# Changing a nanobody against a SecDF P1 head subdomain protein

Our target was a SecDF P1 head subdomain domain-containing protein from Pontibacter.

Target sequence, possibly one domain of the protein: MKSVLTIVLFLLSYSETIAQEKLQTGQYLFSETGTAIVRLKGTDEVFSVNPEPVLTIQDFEEAIVGYAQAPKGRSRVLLIKLSPEGQRKFREFTLQNIGKMSGTVISGELYTAIEIMTMVDIQYLEIRMPGTKRSTKQLVNDLNAEIARNNK

Starting nanobody, numbered sequentially like the target: QVQLQESGGGTVQPGGSLKLSCSAAPEILTDSTVLGWFRQAPGQEREFVAGINWGNGKTYYADSVKGRFTISRDNAMNAVYLQMNSVKAEDTAVYYCAASLGGYFTSLASYWDYWGQGTQVTVSS

Here is the predicted structure of the unmutated complex.
């Protein structure tokens, strides 16, 4: 506990010394040596991430509302469709980084934090937690606007 | 059809031990599956307790149970177990077996696809 707190405080101090830009929308690898510090939305958990994204907004084709099984029926989730190249990158990324943490950033905010267990070959990234100030539909709309601005 | 079924709940004295079992339908057991345990005390949200990668046996524990609880699997029986030792009053909860099939691990309950009906554990002083 003290060791983890000390490392987090050191990284936060290091971050304050080095100018840090807001992370672009994309997929990121977590790393103890990562220079970007982000908080998982809706929690107090803070992570160090490699600021070079493994997927960028150019790899996202669209966002849609999806549904996932939940204890109380079905809940709305954000689905991010990957381009064919994005899907290839993600499959290779997950294969090469088994045992490491990864997460999705949308407009500077971290929305997922997962440990990679196996190669994952999927067309859609799935975000299952948007019970915040914004509805899932609003997040989908905002992300699609960002995709449109950046994938001309 | 039932994919996960818990057993082994009951009453235990502080400092005692209890073993929970969960049998899983074989169709949900792959190299991409994590089986695990969550618990929910009255007035609380479900919290992660322990998980195990079905494919390679890697285990995961909440800080509150590390060193006291042990998760294990039995591939032949399609089962996972939670050995609860040195139990405390704060371990009183309904314990749920759960499965996540996406090829990743997270302690966030919303990412778990299948859930058992739960089994009550009561630590009485």
């Amino acid at each position: 506990m003290k060791s983890v707190l000390t490392i987090v405080l050191f990284l936060l101090s290091y971050s304050e010394t080095i100018a840090q830009e807001k992370l672009q929308t994309g997929q990121y690898l977590f790393s103890e040596t990562g220079t970007a510090i982000v908080r998982l939305k809706g929690t107090d958990e803070v992570f160090s991430v490699n600021p070079e994204p493994v997927l960028t907004i150019q790899d996202f084709e669209e966002a849609i509302v999806g549904y996932a099984q939940a204890p109380k029926g079905r809940s709305r989730v954000l689905l991010i469709k990957l381009s064919p190249e994005g899907q290839r990158k993600f499959r290779e990324f997950t294969l090469q980084n088994i045992g490491k943490m990864s997460g999705t950033v949308i407009s500077g905010e971290l929305y997922t934090a997962i440990e990679i267990m196996t190669m994952v070959d999927i067309q859609y990234l799935e975000i299952r937690m948007p019970g915040t100030k914004r509805s899932t539909k609003q997040l989908v709309n905002d992300l699609n606007a960002e995709i449109a601005r950046n994938n001309k | 059809q039932v994919q996960l079924q818990e057993s082994g709940g009951g009453t235990v004295q502080p400092g005692g031990s209890l073993k929970l079992s969960c049998s899983a339908a074989p169709e949900i057991l792959t190299d991409s599956t994590v089986l695990g345990w969550f618990r929910q005390a009255p007035g609380q949200e479900r919290e992660f307790v322990a998980g195990i990668n079905w494919g390679n046996g890697k285990t995961y524990y909440a800080d509150s149970v590390k060193g006291r609880f042990t998760i294990s699997r039995d591939n032949a029986m399609n089962a996972v177990y939670l050995q609860m030792n040195s139990v405390k009053a704060e371990d009183t909860a309904v314990y749920y077996c759960a499965a996540s099939l996406g090829g990743y691990f997270t302690s966030l309950a919303s990412y778990w696809d299948y859930w058992g009906q739960g089994t009550q554990v009561t630590v009485s002083s």

Every complex here was modeled, so the structures and binding outcomes are predictions rather than measurements.

## Trial 1: G103E

With G103E, the nanobody would probably bind less well than the starting design, our first incumbent. G103, in the binder's CDR3, made backbone-to-backbone hydrogen bonds with the target's M117 and T118. Glutamate kept the link to M117 but lost the one to T118. Glycine allows close approaches and unusual backbone angles, so we can infer that adding a side chain made this pairing harder to maintain.

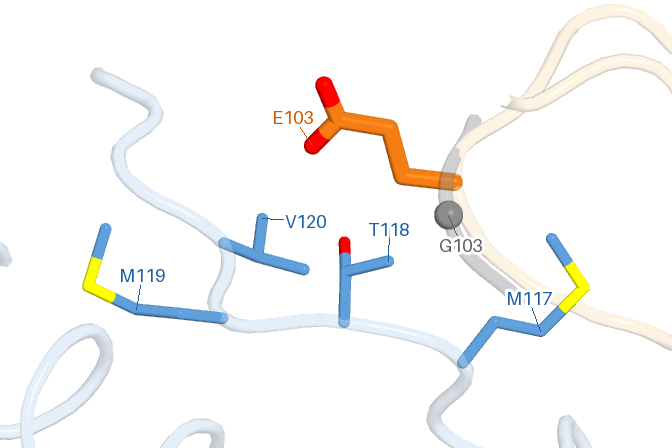
G103E beside target M117, T118, M119 and V120, with the old side chain in gray, the new one in orange and the target's residues in blue. Throughout, dashed lines are the polar contacts of just the one model drawn; the description keeps to bonds found in a majority of the models.

## Trial 2: G103R+S110R

Compared with the incumbent, the binder carrying G103R+S110R showed a large loss of predicted affinity. Farther along CDR3, S110 had hydrogen-bonded with the target's R128, but the variant could not be placed reliably enough to read new contacts. Arginine might have crowded the backbone pairing at 103, or repelled R128 from 110. We could not separate the two effects.

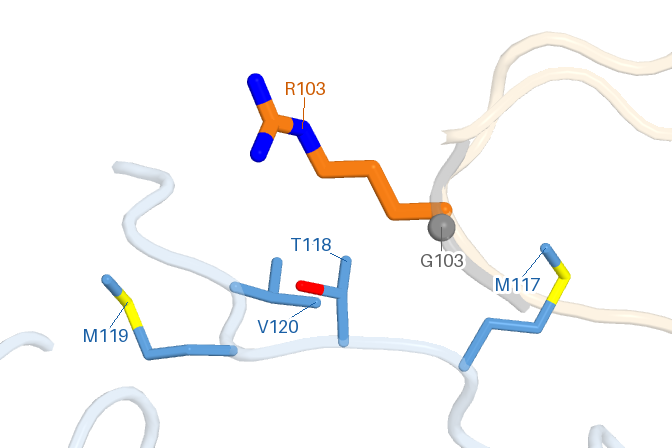
G103R near target M117, T118, M119 and V120.

## Trial 3: S32G+S110L

For binding to the target, S32G+S110L was predicted to be beneficial, and this became the incumbent. Position 32, in CDR1, only grazed the target's M117 and T118, before and after. At binder position 110, leucine kept the backbone hydrogen bond to target R128 and traded serine's side-chain hydrogen bond for packing against that residue.

Remember that arginine has a long hydrocarbon stem beneath its charged tip, which makes a reasonable partner for leucine. That could explain the gain, although neither change was tried alone.

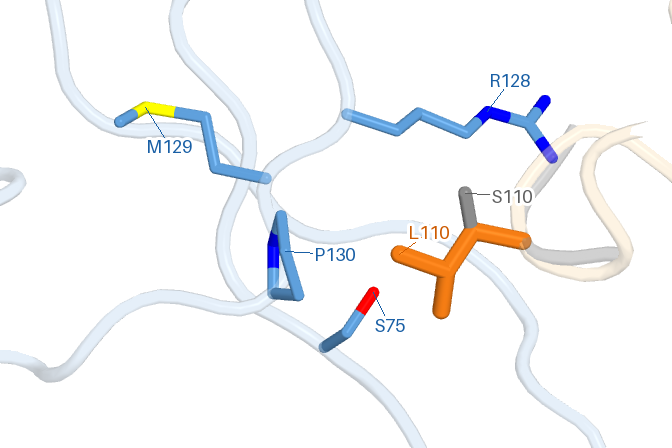
S110L with target S75, R128, M129 and P130.

## Trial 4: G102K

G102K left the nanobody a weaker binder in the prediction. This CDR3 glycine had only brushed the target's V120. Lysine formed a salt bridge with target E126, but also brought its positive charge close to target R128. Elsewhere, the binder's T106 stopped packing against target I114, and its D113 lost a salt bridge to R128. The lesson is to look beyond the changed residue: the new ion pair apparently cost more than it brought.

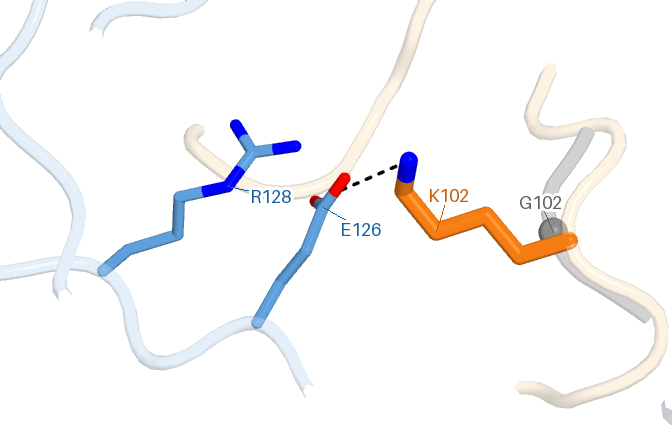
G102K with target E126 and R128.

## Trial 5: D31W

The verdict on D31W was a decline in computed affinity from the incumbent. In CDR1, D31 had made only glancing contact with the target's M117 and T118, whereas tryptophan packed against T118. You might expect that to help, and the contacts do not explain why it did not.

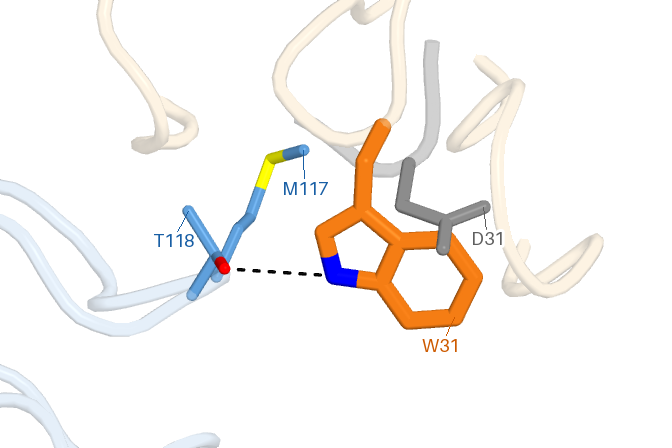
D31W beside target M117 and T118.

## Trial 6: T106M+L110F

With T106M+L110F, binding would probably be severely compromised. In the incumbent's CDR3, T106 rested against the target's I114, and L110 against its R128. The variant had no dependable binding arrangement. Both replacements were hydrophobic but larger, so crowding at either site was a plausible cause.

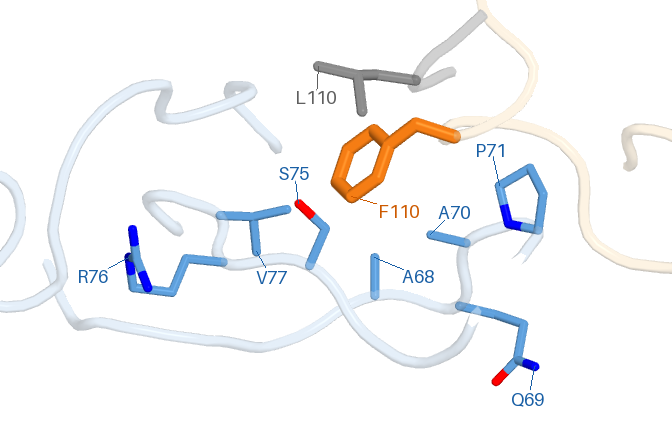
L110F near target Q69, P71, S75, R76 and V77.

## Trial 7: L101R

Relative to the incumbent, the binder carrying L101R showed a gain in predicted affinity, and we carried it forward alongside S32G+S110L. Neither leucine nor arginine at this CDR3 position made lasting contact with the target, so the contacts offered no explanation. An indirect effect on loop shape or overall charge was possible, but that remained conjecture.

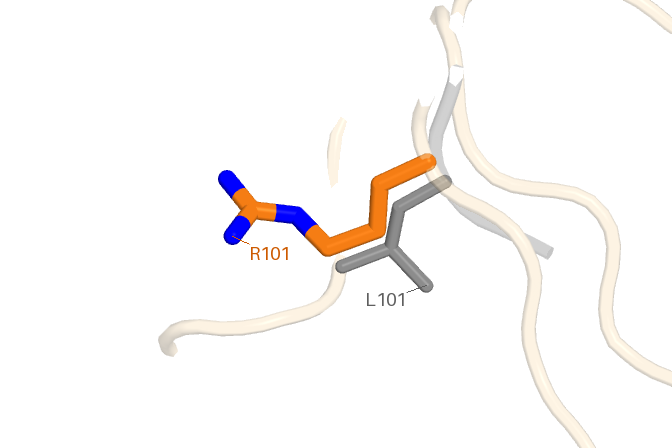
L101R, with no target residue close enough to be drawn.

## Trial 8: G103S+Y111F

For modeled binding, G103S+Y111F was strongly detrimental. No trustworthy complex emerged. Serine put a side chain where the binder's G103 had paired with the target backbone at M117 and T118. Phenylalanine removed the hydroxyl from the binder's Y111, a CDR3 residue that had both packed against target R128 and hydrogen-bonded to its backbone. Either small change could have mattered.

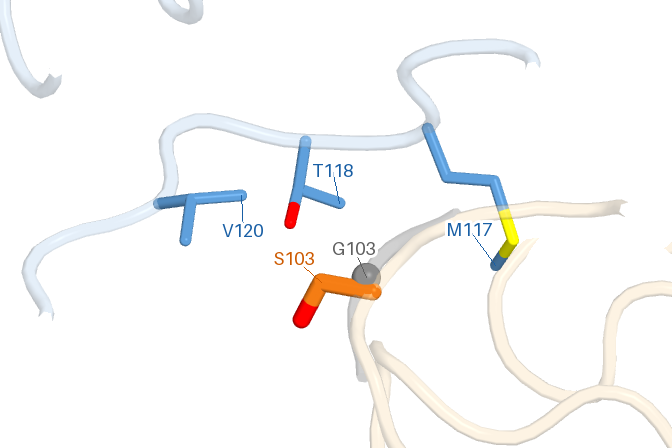
G103S near target M117, T118 and V120.

## Trial 9: T106F+D113N

T106F+D113N left the nanobody a much weaker predicted binder. Its position on the target became uncertain. Phenylalanine was a bulky substitute for the binder's T106, which lay against target I114. Asparagine kept roughly the shape of the binder's D113, also in CDR3, but lacked the charge for its salt bridge with target R128. Crowding, lost attraction or both could have been responsible.

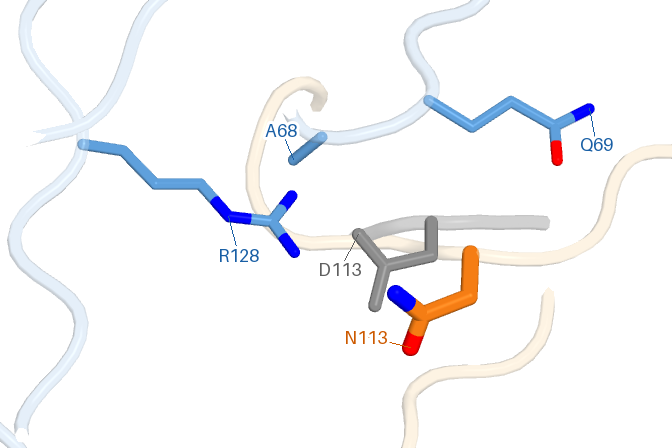
D113N near target A68, Q69 and R128.

## Trial 10: V34A

For V34A, the computed result was an improvement over the incumbent, so this change joined the three we already had. V34, in CDR1, packed against the target's M117, and alanine still did. Perhaps a lone methyl group gave the methionine more room while still offering it a nonpolar surface.

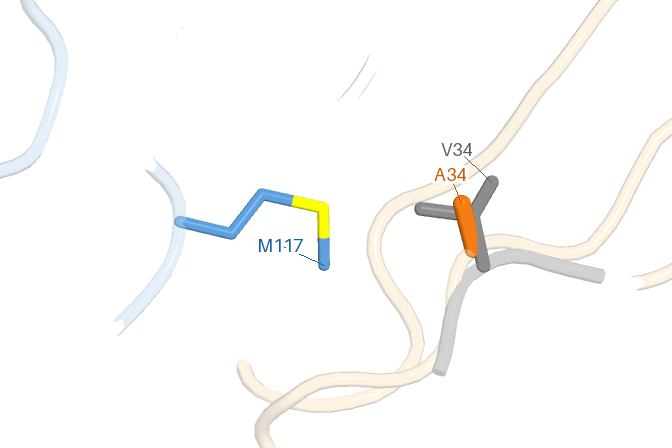
V34A beside target M117.

## Trial 11: Y111D

With Y111D, binding would probably be greatly impaired. The binder's tyrosine had supplied packing against target R128 and a hydrogen bond to its backbone, and with aspartate the model found no convincing placement. An acid near an arginine sounds attractive, but this short side chain presumably could replace neither the ring's surface nor the hydroxyl's reach.

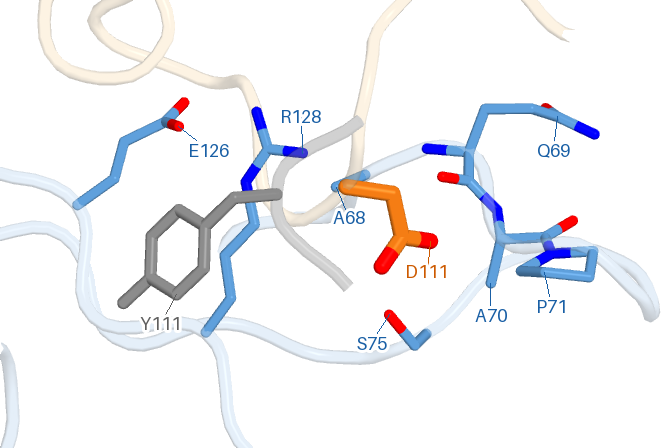
Y111D laid onto the earlier design's pose, near target Q69, P71, E126 and R128.

## Trial 12: A34S

Next to the incumbent, the binder carrying A34S showed a large drop in predicted affinity. Alanine had packed against the target's M117, while serine hardly met it. Now we had three residues to compare at this CDR1 position: alanine did best, valine also kept the packing, and serine lost it. Being small was evidently not enough, and the site seemed to need a nonpolar group too.

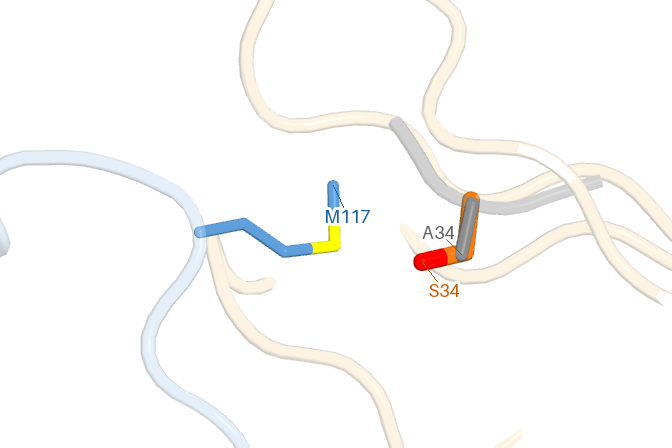
A34S beside target M117.

## Trial 13: F105N

For binding to the target, F105N was predicted to be highly detrimental. In the incumbent's CDR3, F105 paired its backbone with that of target E115 and laid its side chain against target M117. The asparagine variant gave no reliable complex. Asparagine could in principle make the same backbone bond, which pointed to the missing ring as the likelier problem.

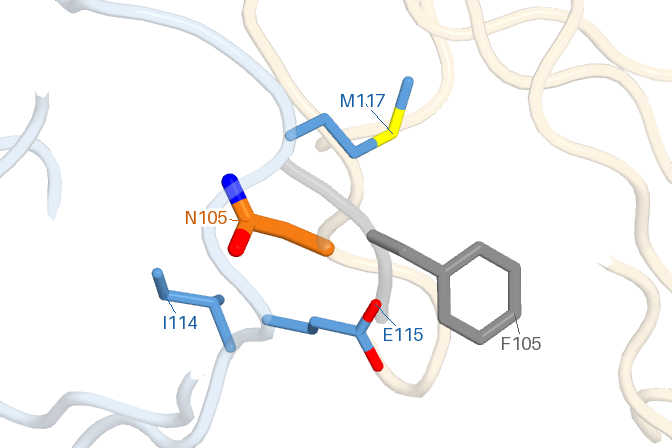
F105N laid onto the earlier design's pose, with target I114, E115 and M117.

## Trial 14: F105V

F105V left the nanobody a far weaker binder in the model. Again, the placement was too uncertain to show what became of the contacts with target E115 and M117. Valine is hydrophobic and suits an extended backbone, yet those qualities did not suffice. It probably lacked phenylalanine's reach and broad face against the methionine.

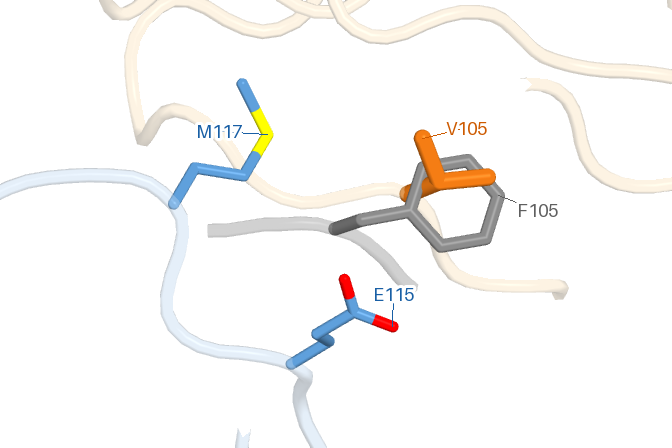
F105V laid onto the earlier design's pose, with target E115 and M117.

## Trial 15: N53V+T106S

The assessment of N53V+T106S was a steep decline in predicted affinity. In CDR2, valine packed against the target's M117, as N53 had. In CDR3, serine lacked threonine's methyl group, and firm packing on target I114 faded to light contact with A113 and I114. The binder's Y111 gained a backbone hydrogen bond to target R128, which did not rescue the design. The loosened packing was the visible suspect, but we could not rule out N53V.

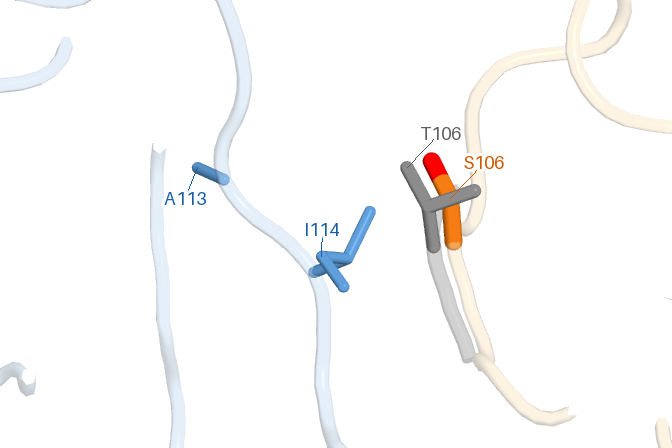
T106S beside target A113 and I114.

## Trial 16: Y111E

With Y111E, binding would probably be badly compromised. Glutamate reaches farther than aspartate, yet it too yielded no credible complex. Taken together, the two acids suggested that opposite charge at this binder position was no substitute for tyrosine's packing and hydrogen bonding with target R128.

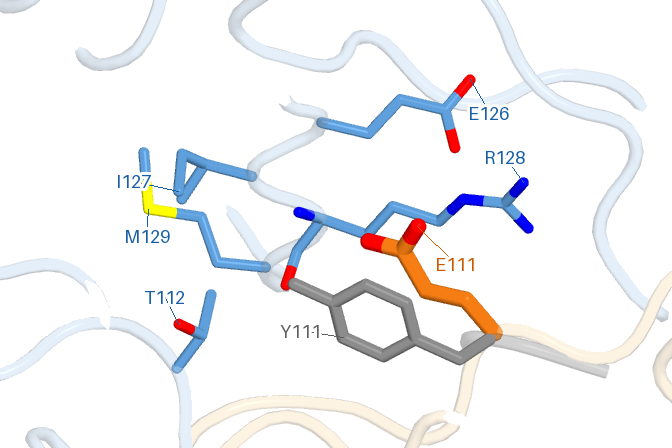
Y111E laid onto the earlier design's pose, with target T112, E126, I127, R128 and M129.

## Trial 17: Y111G+D113T

Compared with the incumbent, the binder carrying Y111G+D113T showed a major loss of computed affinity. Here we could see what went missing. Glycine gave up the tyrosine's packing and hydrogen bond, and only skimmed the target's R128. Threonine gave up the salt bridge, retaining faint contact with target Q69 and R128. The hold on that arginine had loosened from both positions, though we could not apportion the cost.

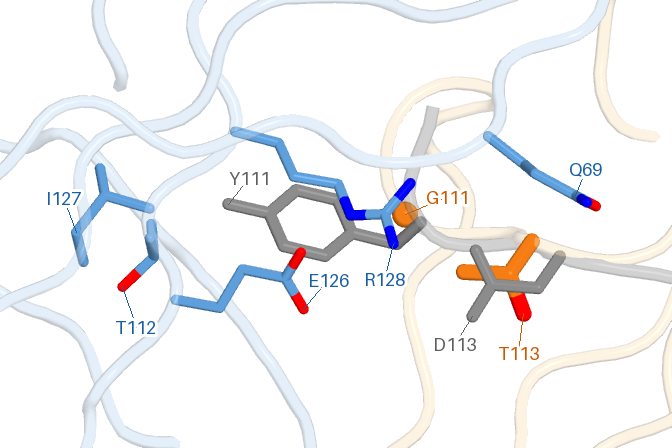
Y111G+D113T with target Q69, T112, E126, I127 and R128.

## Trial 18: F105L

For predicted binding, F105L was very detrimental. Leucine came closer to phenylalanine in size than valine had, but the variant still could not be positioned with confidence. As with the other replacements, a likely reason was the loss of the flat ring against target M117, which may also have steadied the backbone pairing with target E115.

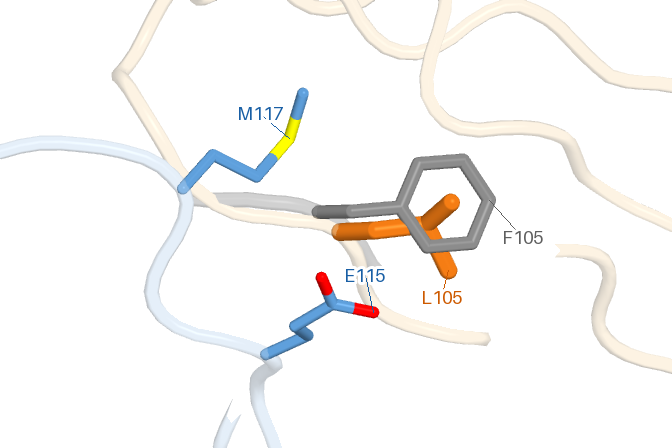
F105L laid onto the earlier design's pose, with target E115 and M117.

## What this target wants from a binder

The best design overall came from trial 10 and carried S32G+V34A+L101R+S110L. It was predicted to bind far better than the starting nanobody, with a confidently modeled interface.

Its sequence: QVQLQESGGGTVQPGGSLKLSCSAAPEILTDGTALGWFRQAPGQEREFVAGINWGNGKTYYADSVKGRFTISRDNAMNAVYLQMNSVKAEDTAVYYCAASRGGYFTSLALYWDYWGQGTQVTVSS

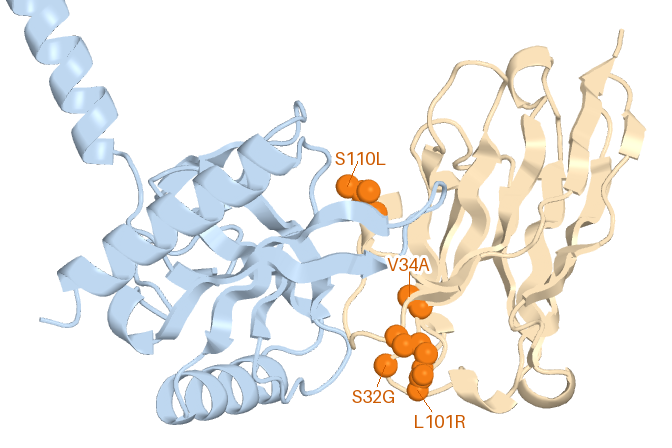
The whole final complex, with the target in pale blue, the binder in pale orange and the side chains that differ from the start as orange spheres.

So what did the predictions favor? First, a CDR3 that lay closely along the target from I114 to T118. The binder's G103 and F105 supplied the backbone pairing, while its Y104 and T106 packed against target I114. Glycine was preferred at 103, and threonine at 106, although the latter was only ever replaced alongside another change.

Second, they favored well-fitted packing around target M117, with an aromatic ring at binder position 105, a small nonpolar alanine at 34, and N53 alongside.

Third, they favored surrounding target R128 with complementary chemistry from the binder: tyrosine at 111 for packing and a hydrogen bond, aspartate at 113 for the salt bridge, and leucine at 110, which also reached target M129 and P130. That leucine shared its credit with G32, while the binder's R101 helped without steady contact.

The binder's K58 and Y60 in CDR2 offered a salt bridge and a hydrogen bond to target E115, and its framework R46 and W115 packed against target P71. These were never varied, so their importance remained untested.

Finally, the predictions argued against side chains at binder position 103, serine at 34, smaller nonaromatic residues at 105 and acids at 111. Tryptophan at 31 and lysine at 102 each added a contact and still lowered predicted affinity, so judge a change by the whole interface it leaves behind.